Nanobody design against a coral BTB domain-containing protein

Target, a BTB domain-containing protein from Scleractinia (possibly a single domain of it): MAAASPPSGASDNTSTPSKISTCKPELDFSNPWKMSDLVLVVENKRFHVHRTILSMCSPVFDRMLSSDFKEKTATEIPLPGKKADEIEELLRSIYPYVEHKICEENSFSLLELSCEYQLDRLKTRCEKYFMYKSMTNDEALEFVVMAQRHQLSNELIQRCMQRFVSQETNWETLKKNELFSQLEPRYSQQLVEERVKYLEKRLTSCKSTIEVLKMKKSDKDDDDHGPCSYRRHFMMRKRFRELEHSSPFD

Starting binder, a 124-residue nanobody: DVQLVESGGGLVQPGGSLRLSCAYSGSISSIIKADWYRQAPGKERELVAGIFIGSGGYADSTNYADSVKGRFTISRDSAKNTVYLQMNSLKPEDTAVYYCNALSKSGDIYYDYWGQGTQVTVSS

In silico complex, binder last:
């Protein structure tokens, strides 16, 4: 241990104890470390980890590790079909060492893995991230397809459905997306219901706009044709143009 | 509907051999991990051997209780969805009911199954 050693005061041997270092090292799973007793093998990459942490965080890993065998070397557990970079993100997210942020690049894989391994705390963090994430139409559809395979909250699914619907998606384009055909009937029904709800809200707003235009036309018919008539025509055109180019639903 | 079917138990003399089998029945599902436990009369159930099933170029990962290392071998036949426990050089202290436990995965959901047990008796 060469770096960041305490000053020579620790060698004084007086009654004053030295403080334990609070400098946190970077997480590195590639070699044995800090009482690690398990190796996960993913794409021929080895992750040195702790049975206790995995077992406490995940009922699935707890069942995989239900052996009480103590071995001279760490037990190796293969995770076939997993990507090493995604497992590394998962491990960083569940270790109590540092706060590891959910971001655009890791959010889908972390949610999917948290559901598979039943990592409830991480799953909740991912659901919160997706609750407030801005999504494109393709992202929202991908999310709902993933959600039908997992126990995600109905509130989250409905919120994502509303975002998808409100993004002005053409229905014929939506039906041609390969992911749409993967939806279970209950979710495709929810999508249709949310689209109808959105369109009814827009229709109500359009009806209100028509009533305003009817009042302005009535005012125009009763008005004098003095010098200000040109200004009224301009204002009516501006108002009508604003309604034509801006959504009354937002 | 999935069941674990154990077979191969019986009576054997000290130094003899037996092979236990644990097979899935019903709907086919992938076994990820399989374990053999045993429980002697008046004793707690103990883990004897376990296997993590490898795939895609990964080797199986096996582990054994110290009391059976070098004598017992756990193996599998993926085509038959069957896990085996080869027990050689059997001793009277190996007398117990042997239970198969399997963890399987279907889609992203994990299922845990237990067999009914098979008696192994080693007596002189």
């Amino acid at each position: 241990m060469a770096a960041a050693s305490p000053p020579s005061g620790a060698s004084d041997n007086t009654s004053t104890p030295s403080k334990i270092s609070t400098c946190k090292p970077e997480l590195d799973f590639s070699n044995p470390w800090k009482m690690s007793d398990l190796v996960l093998v993913v794409e021929n990459k080895r992750f040195h980890v702790h049975r206790t942490i995995l077992s406490m965080c995940s009922p699935v890993f707890d069942r995989m590790l239900s052996s009480d065998f103590k071995e001279k070397t760490a037990t190796e557990i293969p995770l076939p079909g997993k990507k090493a970079d995604e497992i590394e993100e998962l491990l960083r997210s569940i270790y109590p060492y540092v706060e590891h942020k959910i971001c655009e690049e890791n959010s889908f894989s972390l949610l999917e893995l948290s559901c598979e391994y039943q990592l409830d705390r991480l799953k909740t963090r991912c659901e919160k991230y997706f609750m407030y994430k801005s999504m494109t139409n393709d992202e929202a559809l991908e999310f709902v397809v993933m959600a039908q395979r997992h126990q995600l909250s109905n509130e989250l699914i409905q919120r994502c459905m509303q975002r998808f619907v409100s993004q002005e998606t053409n229905w014929e384009t939506l039906k041609k997306n390969e992911l749409f055909s993967q939806l279970e009937p209950r979710y495709s029904q929810q999508l249709v219901e949310e689209r109808v709800k959105y369109l009814e809200k827009r229709l109500t707003s359009c009806k209100s706009t028509i009533e305003v235009l009817k009042m302005k036309k009535s005012d125009k018919d009763d008005d004098d044709h003095g010098p200000c008539s040109y200004r009224r025509h301009f204002m009516m055109r501006k108002r009508f143009r604003e309604l034509e180019h801006s959504s009354p639903f937002d | 509907d999935v069941q674990l079917v154990e077979s191969g138990g019986g009576l054997v003399q000290p130094g003899g051999s037996l092979r236990l089998s644990c097979a899935y029945s019903g709907s086919i599902s992938s076994i990820i991990k399989a374990d053999w436990y045993r429980q002697a009369p008046g004793k707690e159930r103990e883990l004897v051997a376990g296997i993590f099933i490898g795939s895609g170029g990964y080797a199986d990962s096996t582990n054994y209780a110290d009391s059976v290392k070098g004598r017992f071998t756990i193996s599998r036949d993926s085509a038959k969805n069957t896990v085996y426990l080869q027990m050689n050089s059997l001793k009277p202290e190996d007398t117990a009911v042997y239970y198969c436990n399997a963890l399987s995965k279907s889609g992203d959901i994990y299922y845990d199954y237990w067999g009914q047990g098979t008696q192994v008796t080693v007596s002189s």

The site has a helical part, with target Val60, Arg63 and Met64 near Cys115, Glu116 and His150, and a strand region, with Val41 and Glu76 through Pro78 leading toward Pro80. A loop bearing Ser67 and Phe69 completes it. Initially, the nanobody's CDR3 addresses the helices, CDR2 covers the strands and reaches Met64, CDR1 also touches Met64, and framework residues meet Phe69.

Both chains are numbered sequentially, without an antibody numbering scheme, and all edits are to the binder. Every structure and binding effect described here is computed rather than measured. Each round is compared with the current lead, which begins as the starting design.

Round 1. The edit p.Tyr58Phe removes the hydroxyl from a CDR2 residue that rests on target Val41, Glu43, Pro78 and Pro80 and hydrogen-bonds to the Glu43 backbone. It is predicted to be tolerated, with essentially no change, and the current lead stays. Phe58 retains Val41 and Pro78, while binder Asp35 gains a hydrogen bond to target Ser67. The bond to Glu43 thus seems dispensable, or its loss is offset.

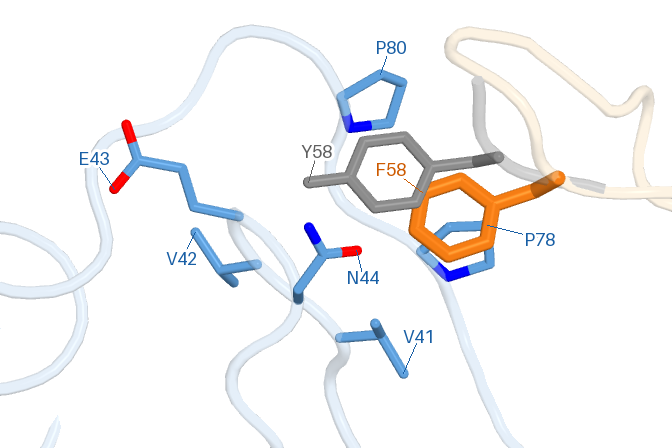
The p.Tyr58Phe edit near target Val41, Glu43, Pro78 and Pro80, with the old side chain gray, the new one orange and target residues blue. In every panel, a dashed line is a polar contact in that particular model; the text follows the consensus of the predictions, so the two can differ.

Round 2. In CDR3, p.Tyr110Phe alters a residue that lies against target Val60, Met64 and Glu116 and hydrogen-bonds to Glu116. This is predicted to destabilize the complex severely and is discarded. No reliable binding arrangement emerges. Since only the hydroxyl is removed, its bond to the target probably helps anchor CDR3.

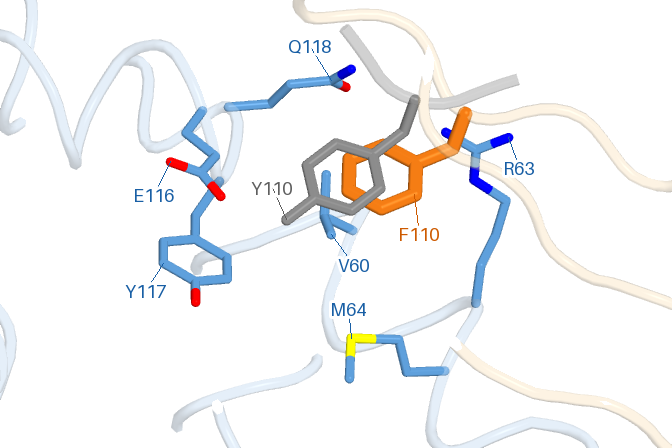
The p.Tyr110Phe edit beside target Val60, Arg63, Met64 and Glu116.

Round 3. With p.Tyr58Leu, a branched aliphatic side chain replaces the ring that spans target Val41, Pro78 and Pro80 and bonds to Glu43. The edit is predicted to be advantageous, and this variant becomes the current lead. Leu58 touches Val41, Glu76 and Pro78. Binder Asp35 gains its bond to Ser67, while binder Ser61 loses one to the Glu76 backbone. A compact hydrophobe may settle more easily on this largely nonpolar patch.

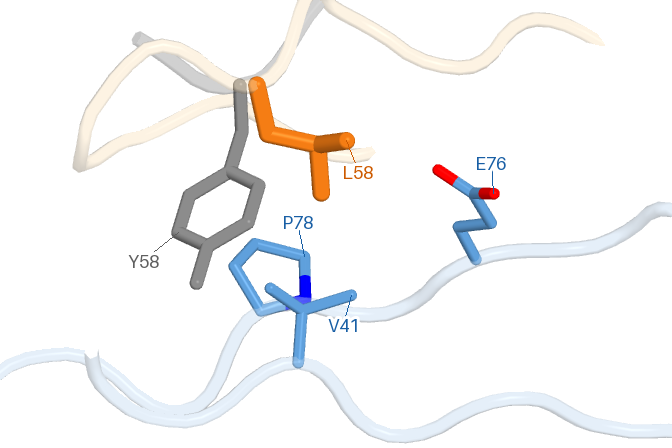
The p.Tyr58Leu edit near target Val41, Glu76 and Pro78, with the old binder superimposed on the new pose.

Round 4. CDR2's Phe52 sits against target Met64, Ile77 and Pro78, and p.Phe52Arg puts a positive charge there. The result is computed to be highly unfavorable, so Phe52 stays. The variant cannot be placed with confidence, plausibly because these nonpolar neighbors cannot compensate for stripping water from a guanidinium group.

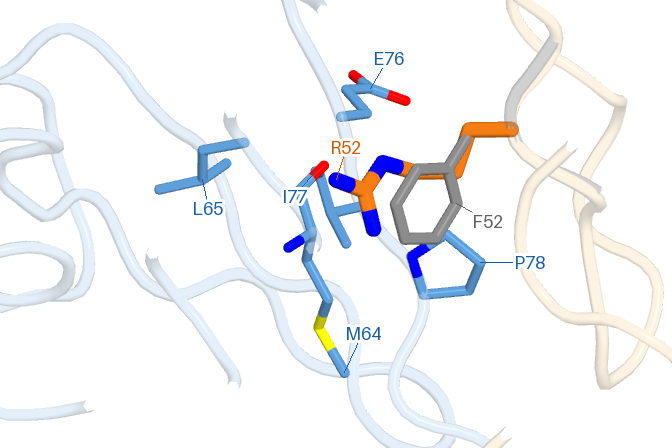
The p.Phe52Arg variant overlaid on the earlier pose, near target Met64, Ile77 and Pro78.

Round 5. The edit p.Asp112Glu lengthens a CDR3 acid that contacts target Arg63 and forms a salt bridge with it. This is predicted to stabilize the complex and joins Leu58 in the current lead. Glu112 keeps the salt bridge, and contacts shift elsewhere. Binder Leu58 trades Val41 and Glu76 for Pro80, Ser61 recovers its bond to Glu76, Lys105 settles against Glu116, and Tyr110 leaves Met64. The extra methylene may preserve the charge pair while allowing the nanobody to seat differently.

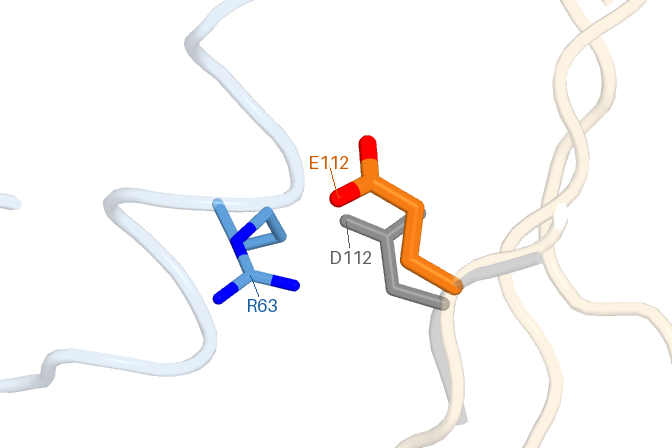
The p.Asp112Glu edit next to target Arg63.

Round 6. Next comes p.Leu103Gln, at a CDR3 position now nestled against target Arg63 and Met64. It is predicted to be very damaging and is not retained. With no trustworthy pose to inspect, the likely explanation is that a polar amide suits the methionine and the arginine's aliphatic stem poorly.

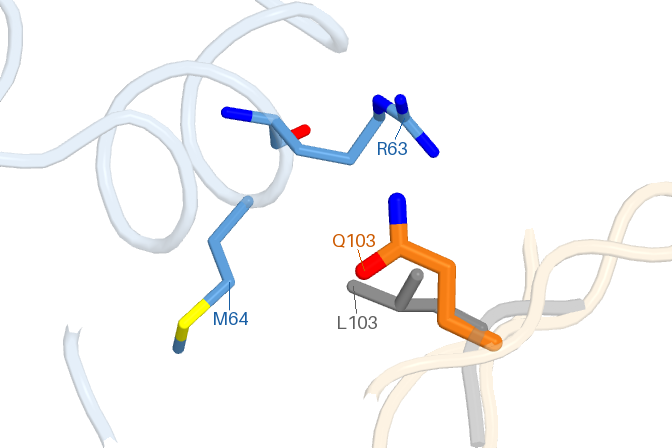
The p.Leu103Gln variant superimposed on the earlier pose, beside target Arg63 and Met64.

Round 7. The edit p.Phe52Leu swaps the ring touching target Met64, Ile77 and Pro78 for a smaller hydrophobe. A large destabilization of the complex is predicted, leaving the current lead unchanged. No dependable pose is found. Hydrophobicity alone appears insufficient, and the ring's breadth may be needed to span helix and strand.

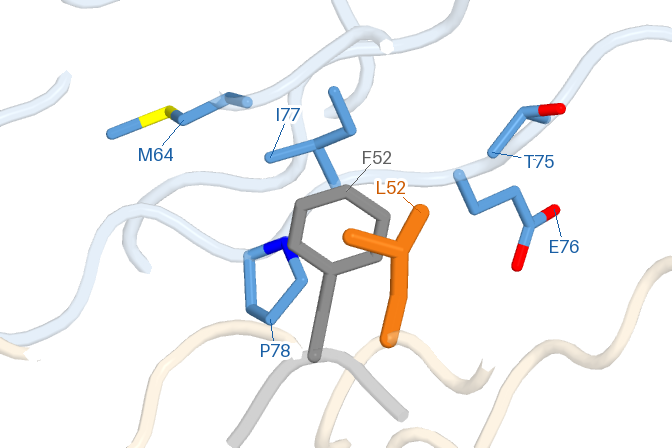
The p.Phe52Leu edit among target Met64, Ile77 and Pro78.

Round 8. Binder Leu58 now rests on target Pro78 and Pro80, and p.Leu58Tyr restores the original residue. The reversal is computed to be strongly unfavorable, and Leu58 remains. The variant lacks a credible pose, although the starting design accommodates tyrosine and differs from it only at position 112. The seating adopted with Glu112 may leave less room for the ring, but the contacts do not establish this.

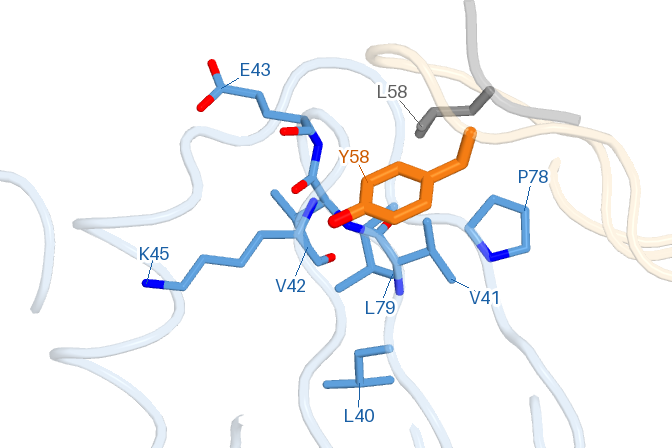
The p.Leu58Tyr variant overlaid on the earlier pose, near target Val41, Glu43 and Pro78.

Round 9. Through p.Phe52Gln, a neutral amide takes the place of the ring against target Met64, Ile77 and Pro78. This is predicted to be severely damaging and is dropped. The complex has no well-defined arrangement. Alongside the arginine and leucine results, this suggests a need for both nonpolar character and a broad, flat shape.

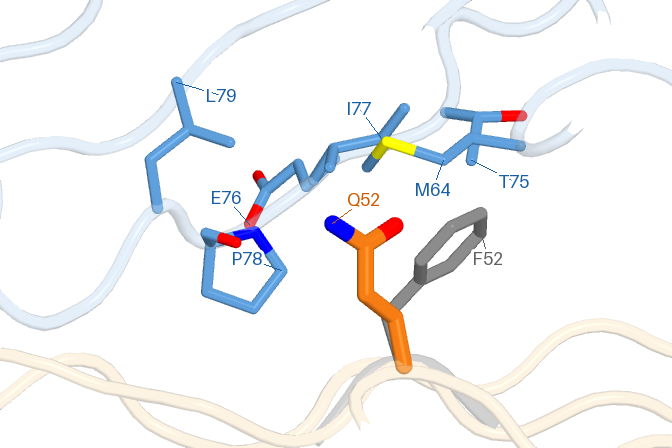
The p.Phe52Gln variant laid over the earlier pose, near target Met64, Ile77 and Pro78.

Round 10. The edit p.Asp108Gly removes a CDR3 side chain from a position that contacts target Cys115 and His150 and hydrogen-bonds to His150. The prediction is for a greatly destabilized complex, so Asp108 is kept. No convincing placement results. Losing the histidine contact could be responsible, as could the flexibility glycine adds to the loop.

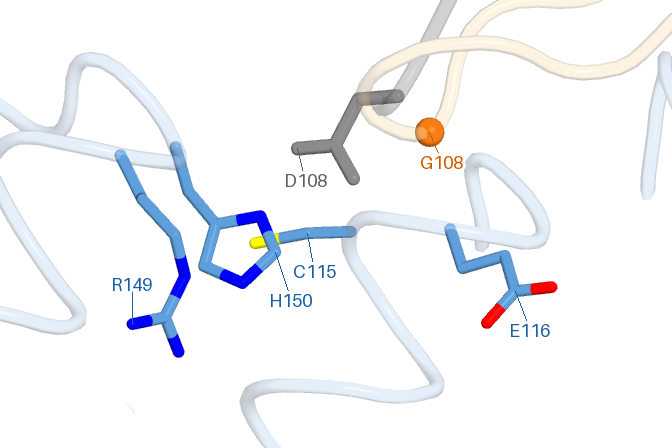
The p.Asp108Gly variant superimposed on the earlier pose, beside target Cys115, Glu116 and His150.

Round 11. Asp35 of CDR1 only grazes target Ser67 in the current lead, and p.Asp35Phe installs a bulky ring there. The edit is computed to be very unfavorable and is set aside. The binder's position becomes uncertain. Phenylalanine may crowd the interface, and it cannot form the hydrogen bond to Ser67 seen in some earlier models.

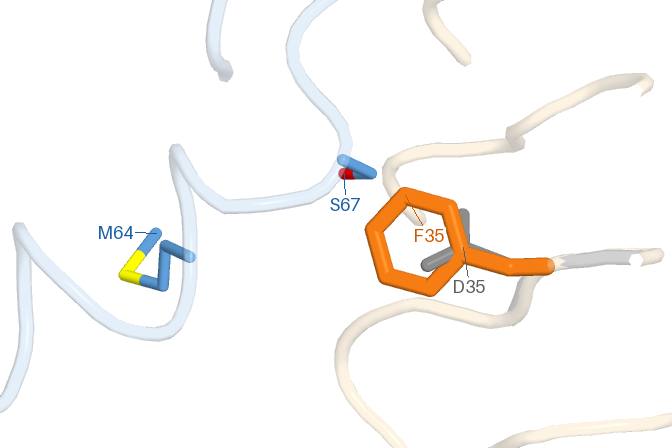
The p.Asp35Phe variant overlaid on the earlier pose, near target Met64 and Ser67.

Round 12. In CDR3, p.Lys105His replaces a residue that lies against target Glu116 and forms a salt bridge with it. The change is predicted to be advantageous and enters the current lead alongside Leu58 and Glu112. His105 has no persistent target contact. Binder Ile32, however, now touches Met64, and the hydrogen bond from Tyr110 shifts to the backbone of Glu116. Releasing the salt bridge may let the loops settle better, though His105's own contacts do not explain the gain.

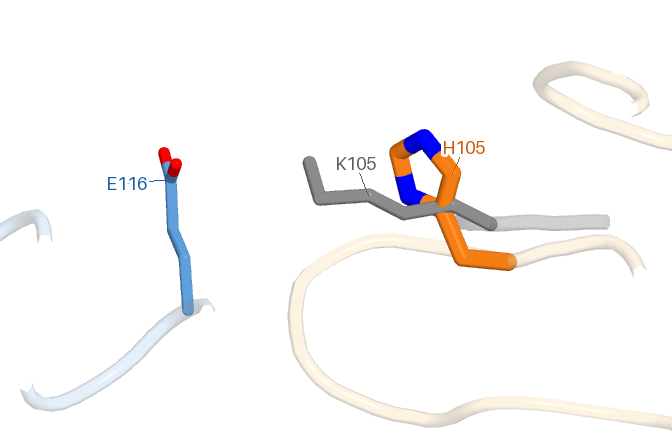
The p.Lys105His edit near target Glu116.

Round 13. The edit p.Phe52Arg is tried in the His105 background, where Phe52 still meets target Met64, Ile77 and Pro78. It is predicted to be highly damaging, and the current lead stands. Again no reliable pose appears, consistent with a patch that remains inhospitable to charge.

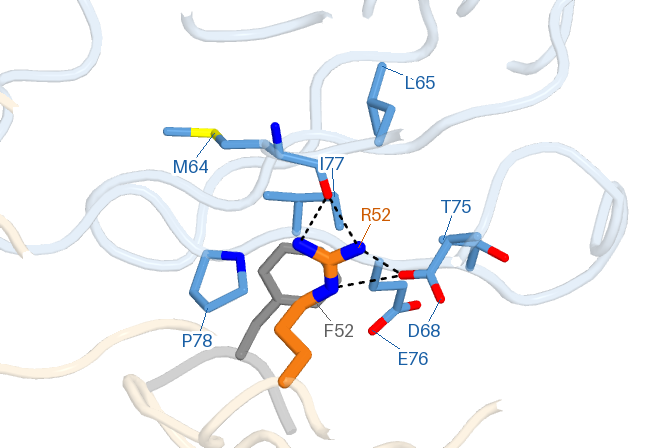
The p.Phe52Arg edit among target Met64, Ile77 and Pro78.

Round 14. CDR2's Gly54 just brushes target Pro78, and p.Gly54Val gives it a branched side chain. This is predicted to destabilize the complex substantially and is not adopted. The pose is unresolved. Valine may collide with the nearby prolines or disfavor a backbone conformation that glycine permits.

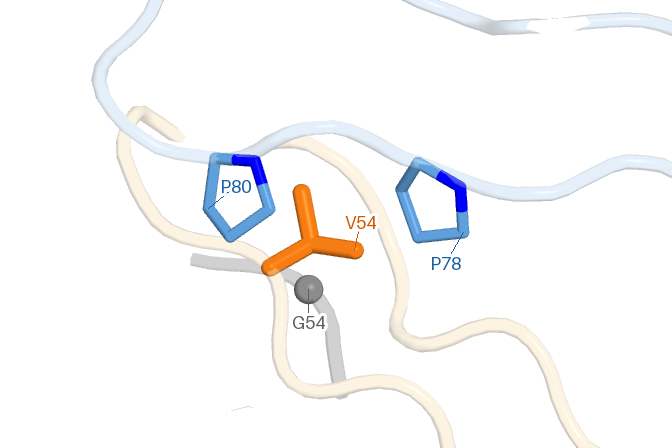
The p.Gly54Val edit near target Pro78 and Pro80.

The best design overall comes from round 12 and carries p.Tyr58Leu, p.Lys105His and p.Asp112Glu. It is predicted to be strongly advantageous relative to the start, with a confidently modelled interface.

Final binder: DVQLVESGGGLVQPGGSLRLSCAYSGSISSIIKADWYRQAPGKERELVAGIFIGSGGLADSTNYADSVKGRFTISRDSAKNTVYLQMNSLKPEDTAVYYCNALSHSGDIYYEYWGQGTQVTVSS

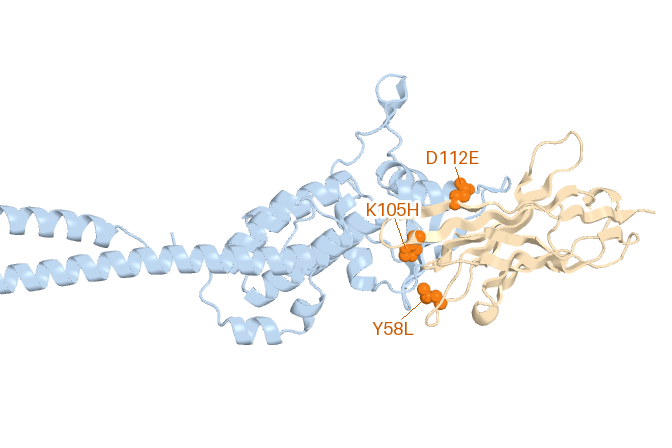
The whole final complex, with the target pale blue, the binder pale orange and side chains that differ from the start shown as orange spheres.

For this target, the predictions favor a nonpolar center with specific polar contacts around it. The center is binder Phe52 on target Met64, Ile77 and Pro78, supported by Leu103 on Arg63 and Met64 and a compact Leu58 on Pro78 and Pro80. At the helical edge, they favor Tyr110 with its hydroxyl, near Val60 and Glu116, and Asp108 against His150. Binder Lys33 and Asp35 bond to Ser67, and framework Leu47 and Asn63 meet Phe69, although of these only Asp35 is tested.

Salt bridges are a less dependable guide. Histidine is preferred at binder position 105 despite giving one up, and glutamate is preferred at 112, although its bridge to Arg63 is not among the final contacts. The predictions argue against shrinking Phe52, adding polarity at 52 or 103, stripping the polar groups from 108 or 110, adding bulk at 35 or 54, and restoring Tyr58 once Glu112 is present.